# A minibinder along a strand of adenosylmethionine decarboxylase

The binder covers a beta strand and nearby side chains on the adenosylmethionine decarboxylase proenzyme from Magnetococcaceae. It is 64 residues long and lays its own fourth strand alongside the target's, joined by backbone hydrogen bonds. All structures and outcomes here are computed rather than measured, and real binding may differ.

Target sequence: MKIQQLIVDAYRCRGPLDDADLLIHSMTQAADLVGAQRVGEAQLRYVPHGVTAVLFLAESHILISTWPEHALAMVDVLLCNPQMNPYQAWQVMAQLLKPQGEVRFHEHIREIGAMPAQEKPFA

Starting binder: SIKRYTLPPVHAPAESLPSLVAAGVAFLRRERARNGPDDEYELDIPALADGRPVEVRIRLYPPQ

Here is the predicted structure of the unmutated complex.
Amino acid sequence: MKIQQLIVDAYRCRGPLDDADLLIHSMTQAADLVGAQRVGEAQLRYVPHGVTAVLFLAESHILISTWPEHALAMVDVLLCNPQMNPYQAWQVMAQLLKPQGEVRFHEHIREIGAMPAQEKPFA
Amino acid sequence: SIKRYTLPPVHAPAESLPSLVAAGVAFLRRERARNGPDDEYELDIPALADGRPVEVRIRLYPPQ
């Protein structure tokens, strides 16, 4: 079974990177837009600043880590249904995060199952 | 309704924070099994991760 993961590095964010409740609310809106079922959440609020939050979905997650002192947000959108578009989830969160700099995307298609056939090791 | 729990402060290495979250999720799942599935369950854990304060909060939502 294949799953989609989108990793986003968002620079020069003007949004409220230190507000865990607003961040989770945006993640909730993103999950609802793509039709993912929400199960729960966890948040870590660091002193003096910084948030790591995860929204648990039925078989997946949306995760954010922020560095307000660097205006940086790092987002991980993992969706187990190939009909769900992780870029749409990101676009909802971008409305809150308001990145003014580069937004870097890394896409991964991952397989759930027995170990794949033997491949050459990394160089 | 929301069932809320708060632990006393926890002192732990920073690298154990994911394990603390996992244990908190397991605790709330046991409370849900005992008290019923229709409520939201919340756990607050004030922690010192290598001496630095971090507030951990976990919620399990009721089934839809």

Each step edits the binder and is compared with the current lead, initially the starting design.

## The paired strand and its surroundings

What comes of Leu17 to Phe, Val25 to Ala, Glu55 to Tyr and Tyr61 to Val?

Prediction: The design ranks far worse, with no reliable placement on the target. Binder Tyr61 originally rests against target Arg38, Val39, Gly40, Glu41 and Leu55. Valine may be too small for that patch, though any of the four edits could contribute.

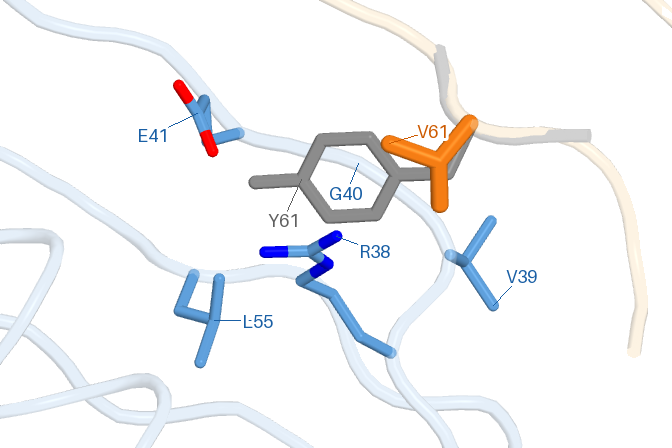
Tyr61 to Val near target Arg38 to Glu41 and Leu55, with the old side chain gray, the new one orange and target residues blue. In every panel, a dashed line is a polar contact in that particular model; the text follows the consensus of the predictions, so the two can differ.

How about Val56 to Asn, Arg57 to Thr, Leu60 to Val and Tyr61 to Trp?

Prediction: This also ranks far lower, and its position is uncertain. In the current lead, binder Val56 touches target Leu44 and binder Arg57 pairs with target Gln43. Position 61 stays aromatic, but its effect cannot be separated from the others.

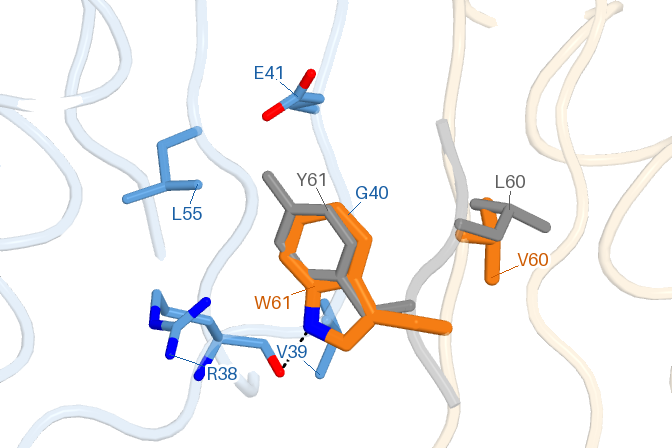
Tyr61 to Trp and Leu60 to Val near target Arg38 to Glu41 and Leu55.

What does Arg59 to Asn do alone?

Prediction: It ranks worse. Asparagine keeps the backbone hydrogen bond and packing with target Glu41 but loses the salt bridge, suggesting that a positive charge matters here.

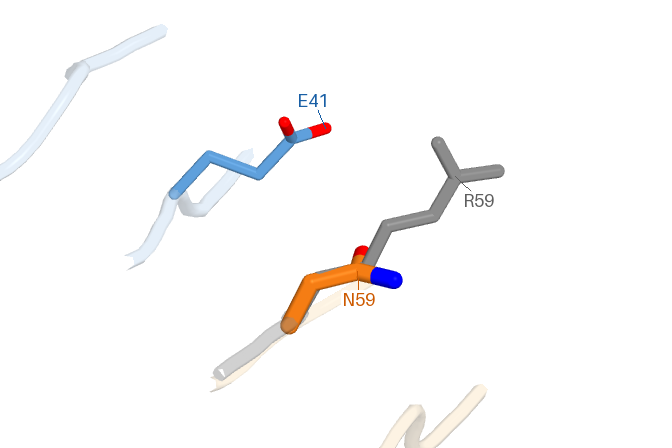
Arg59 to Asn beside target Glu41.

## The first helix and the strand's middle

What follows from Ala14 to Arg with Glu31 to Met?

Prediction: The pair ranks better and becomes the current lead. Neither helix position had a lasting target contact. Binder Arg14 now reaches target Tyr46, while Met31 still makes none. Arginine's long, flat-ended side chain suits an aromatic ring, making it the likelier contributor, though it is not tried alone.

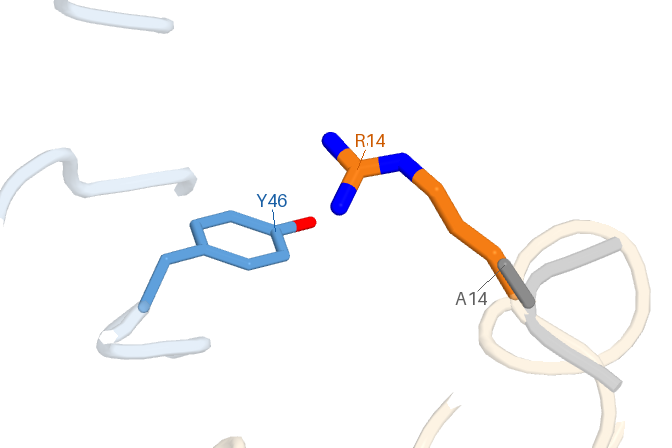
Ala14 to Arg beside target Tyr46.

Where does Arg57 to Leu leave the design?

Prediction: It ranks lower. Leucine retains the backbone bond and packing with target Gln43 and removes a positive charge close to target Arg45. Binder Pro53 also gains a backbone bond to target Val47. These contacts do not explain the decline.

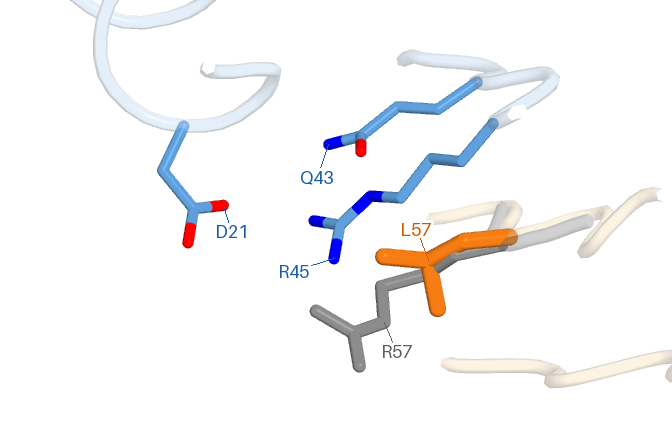
Arg57 to Leu near target Asp21, Gln43 and Arg45.

## The strand's end and the following loop

What is the effect of Leu60 to Ser?

Prediction: The design ranks far worse. Both residues only graze target Val39 and Gly40, but binder Tyr61 loses its contact with target Leu55. Leucine may help hold the neighbouring tyrosine in position.

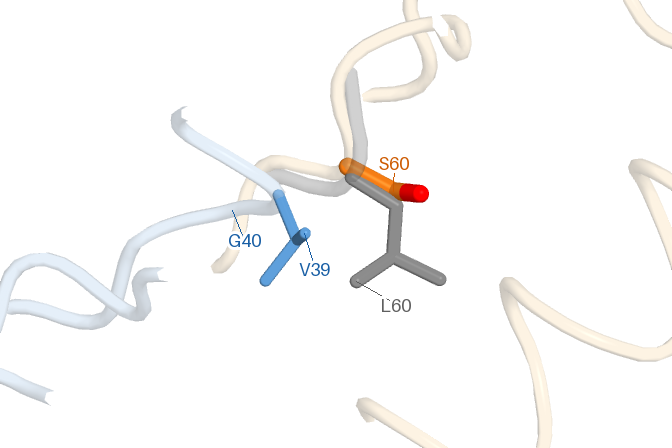
Leu60 to Ser near target Val39 and Gly40.

And Tyr61 to Gln?

Prediction: It ranks far lower. Glutamine keeps the backbone bond and packing with target Val39, but loses target Arg38, Gly40, Glu41 and Leu55, including the hydrogen bond to Glu41. A flexible amide apparently cannot replace the broad ring and its hydroxyl.

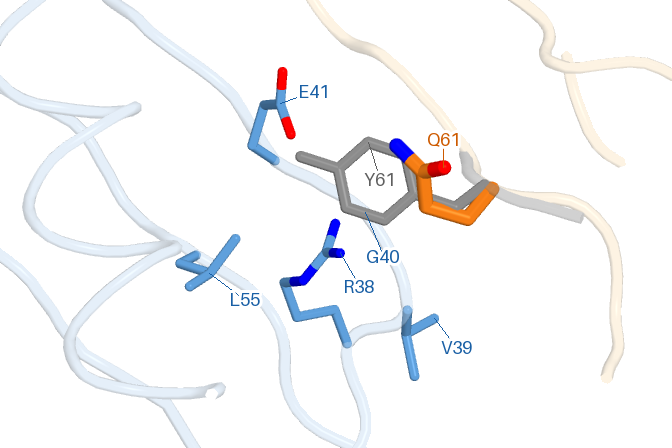
Tyr61 to Gln near target Arg38 to Glu41 and Leu55.

How do Val21 to Ile, Arg57 to His, Arg59 to Leu and Tyr61 to Lys fare?

Prediction: Together they rank far worse, without a dependable bound arrangement. Binder Val21 only brushes target Ala42 and Leu44. The other edits remove three side chains already costly to replace singly, which plausibly accounts for the drop.

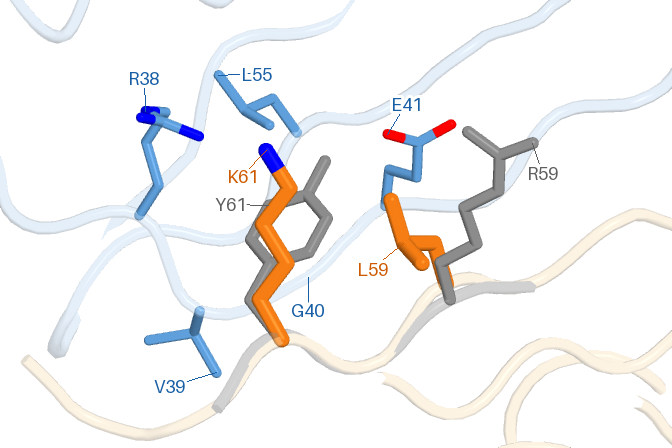
Tyr61 to Lys and Arg59 to Leu, overlaid on the earlier design's pose, near target Arg38 to Glu41 and Leu55.

## Along the helix, strand and loops

What happens with Arg14 to Met, Leu17 to Tyr, Glu55 to Leu and Gln64 to Ser?

Prediction: The variant ranks far lower and cannot be placed with confidence. It replaces the arginine resting on target Tyr46 and the glutamate lying against target Arg45, where leucine offers no opposite charge. Binder Leu17 and Gln64 had only marginal contacts. No single cause is isolated.

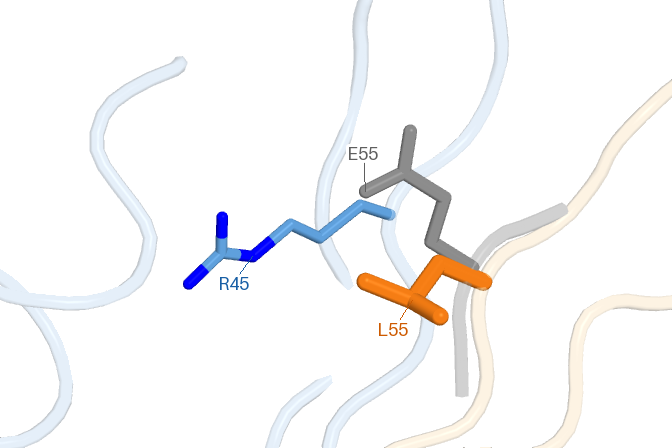
Glu55 to Leu beside target Arg45.

What about Arg14 to Lys with Val56 to Leu?

Prediction: This pair ranks worse. Binder Leu56 still meets target Leu44, and binder Pro53 gains a backbone bond to target Val47, but Lys14 loses target Tyr46. Charge alone may not suffice at 14, or leucine may suit the strand less than valine.

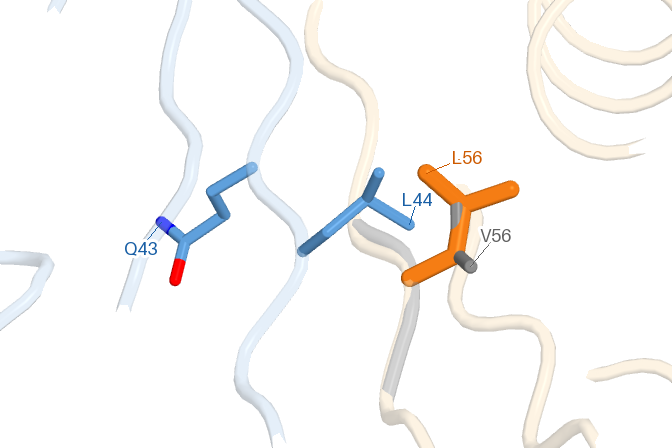
Val56 to Leu near target Gln43 and Leu44.

How does the design respond to Pro9 to Ala and Pro62 to Ala?

Prediction: It ranks about level, and the current lead stays. Neither loop position holds a target contact before or after, and the prolines' rigidity seems dispensable.

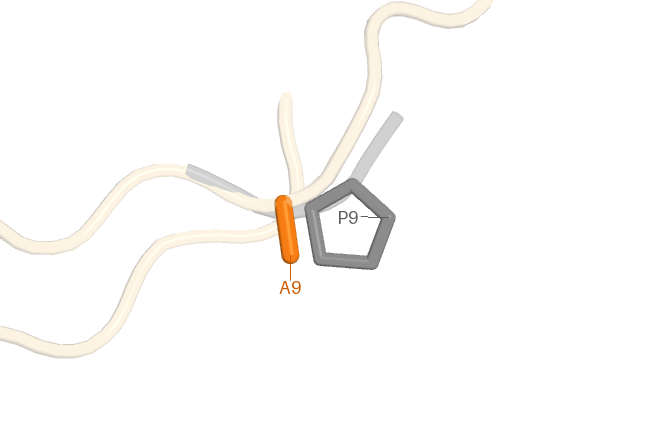
Pro9 to Ala, with no target residue close enough to draw.

What results from Pro53 to Ala, Val54 to Ala, Glu55 to Leu and Val56 to Gln?

Prediction: The design ranks far worse, and its placement is unreliable. This binder stretch normally covers target Leu44, Arg45, Tyr46 and Val47. Smaller side chains at 53 and 54 and a polar one at 56 probably weaken the hydrophobic fit.

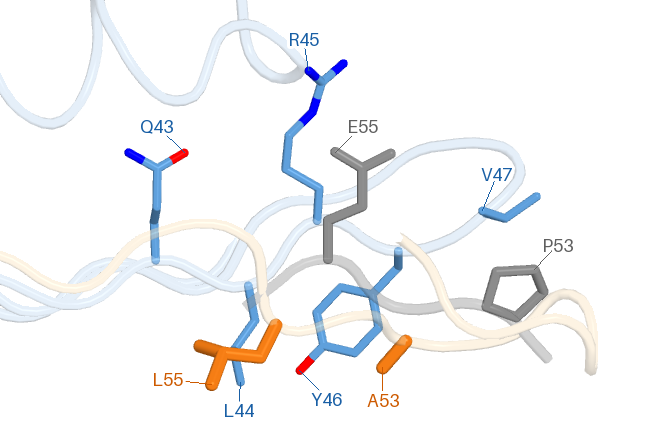
Glu55 to Leu and Pro53 to Ala along target Gln43 to Val47.

Where do Val25 to Leu and Leu60 to Phe rank?

Prediction: They rank far lower. Binder Leu25 packs against target Phe56, which valine only skimmed, while binder Phe60 remains at the fringe of target Val39 and Gly40. The contacts leave the drop unexplained; extra bulk might disturb the binder's own packing.

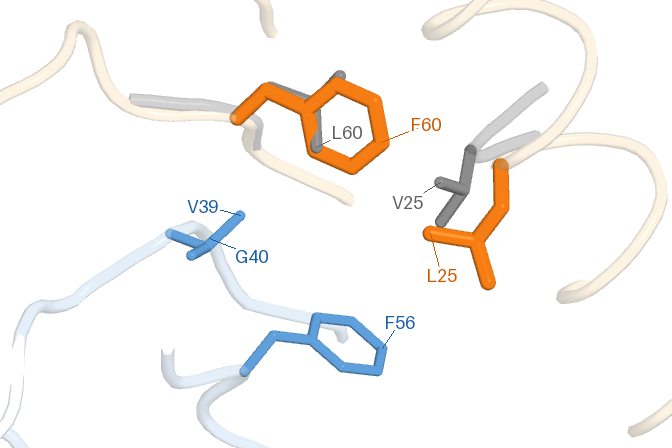
Leu60 to Phe and Val25 to Leu near target Val39, Gly40 and Phe56.

What do Pro53 to Glu, Val54 to Ala, Glu55 to Leu and Leu60 to Ser do?

Prediction: The combination ranks far worse, with no trustworthy docking position. It puts a charge where proline met target Val47 and trims the side chain touching target Leu44 and Tyr46. Leu60 to Ser was very costly alone, so the other edits are hard to judge.

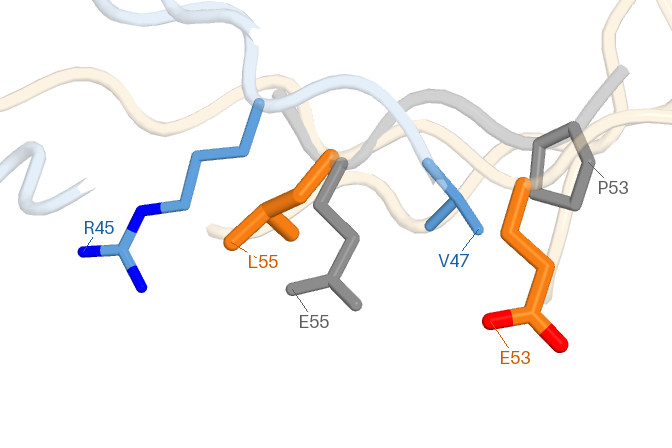
Glu55 to Leu and Pro53 to Glu near target Arg45 and Val47.

## Around the contact surface

What does Ala12 to Leu bring?

Prediction: It ranks higher and joins Arg14 and Met31 in the current lead. Neither side chain at this second-strand position touches the target steadily, so contacts offer no explanation. Leucine might improve packing within the binder.

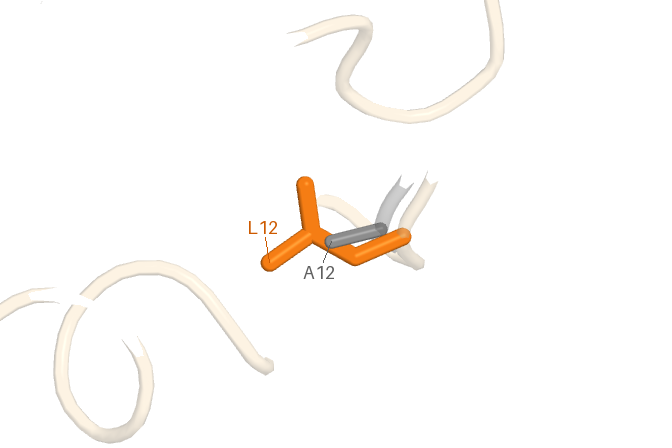
Ala12 to Leu, with no target residue close enough to draw.

How does Arg34 to Glu compare?

Prediction: The ranking is essentially unchanged, and the edit is not kept. This helix position has no lasting target contact with either charge, although binder Glu55 gains packing against target Arg45.

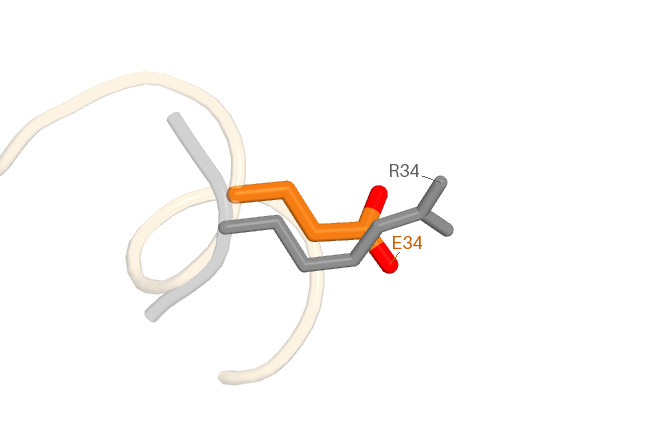
Arg34 to Glu, with no target residue close enough to draw.

What about Leu7 to Met with Ala47 to Val?

Prediction: The design ranks about the same, so the current lead stands. These hydrophobic swaps in the binder's first and third strands neither make nor lose a target contact.

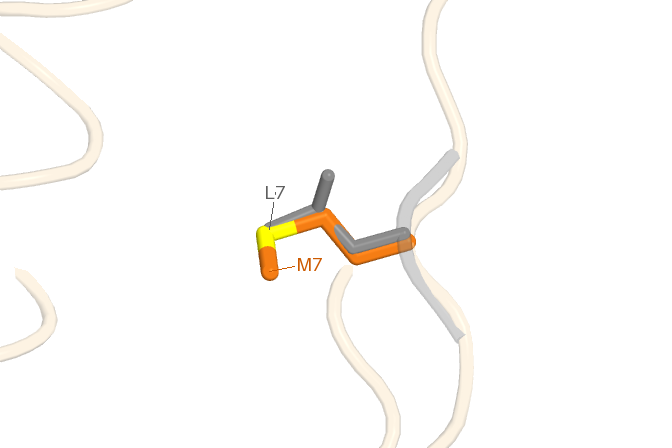
Leu7 to Met, with no target residue close enough to draw.

What comes of Pro9 to Val, Ala26 to Glu, Pro37 to Asp and Ala47 to Val?

Prediction: The set ranks better, and all four edits are kept. None of these loop, helix and strand positions contacts the target steadily, but binder Leu17 now packs against target Leu44. A subtle shift in the fold could be responsible, and no one edit can be credited.

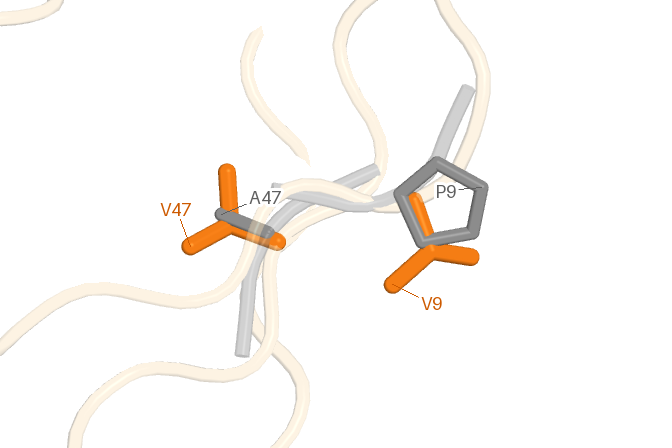
Pro9 to Val and Ala47 to Val, with no target residue close enough to draw.

## What the target wants

That design is the best overall, ranking far higher than the start with a confidently predicted interface. It carries Val9, Leu12, Arg14, Glu26, Met31, Asp37 and Val47.

Final binder: SIKRYTLPVVHLPRESLPSLVAAGVEFLRRMRARNGDDDEYELDIPVLADGRPVEVRIRLYPPQ

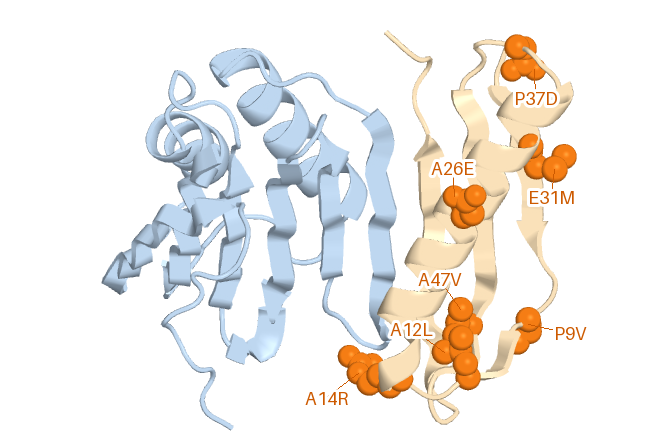
The final complex, with the target pale blue, the binder pale orange and side chains that differ from the start as orange spheres.

The predictions favor a binder strand paired with the target's backbone at Val39, Glu41, Gln43 and Arg45. Binder Tyr61 supplies a broad ring and a hydrogen bond at one end, apparently supported by Leu60. Long, positive side chains suit binder positions 59 and 57: in the final model, these arginines form salt bridges with target Glu41 and Asp21 respectively.

Evidence for the remaining contacts rests on structures and combined edits. Acidic binder Glu55 lies against target Arg45, and nonpolar binder Pro53 and Val54 cover target Val47, Leu44 and Tyr46. From the binder's helix, Arg14 meets target Tyr46, Leu17 meets target Leu44 and Val25 meets target Phe56.

The predictions argue against neutralizing binder Arg57 or Arg59, replacing Leu60 or Tyr61 with smaller polar residues, or rewriting several residues of the paired strand at once. Every improvement comes from editing positions that had no steady target contact, while leaving that strand intact.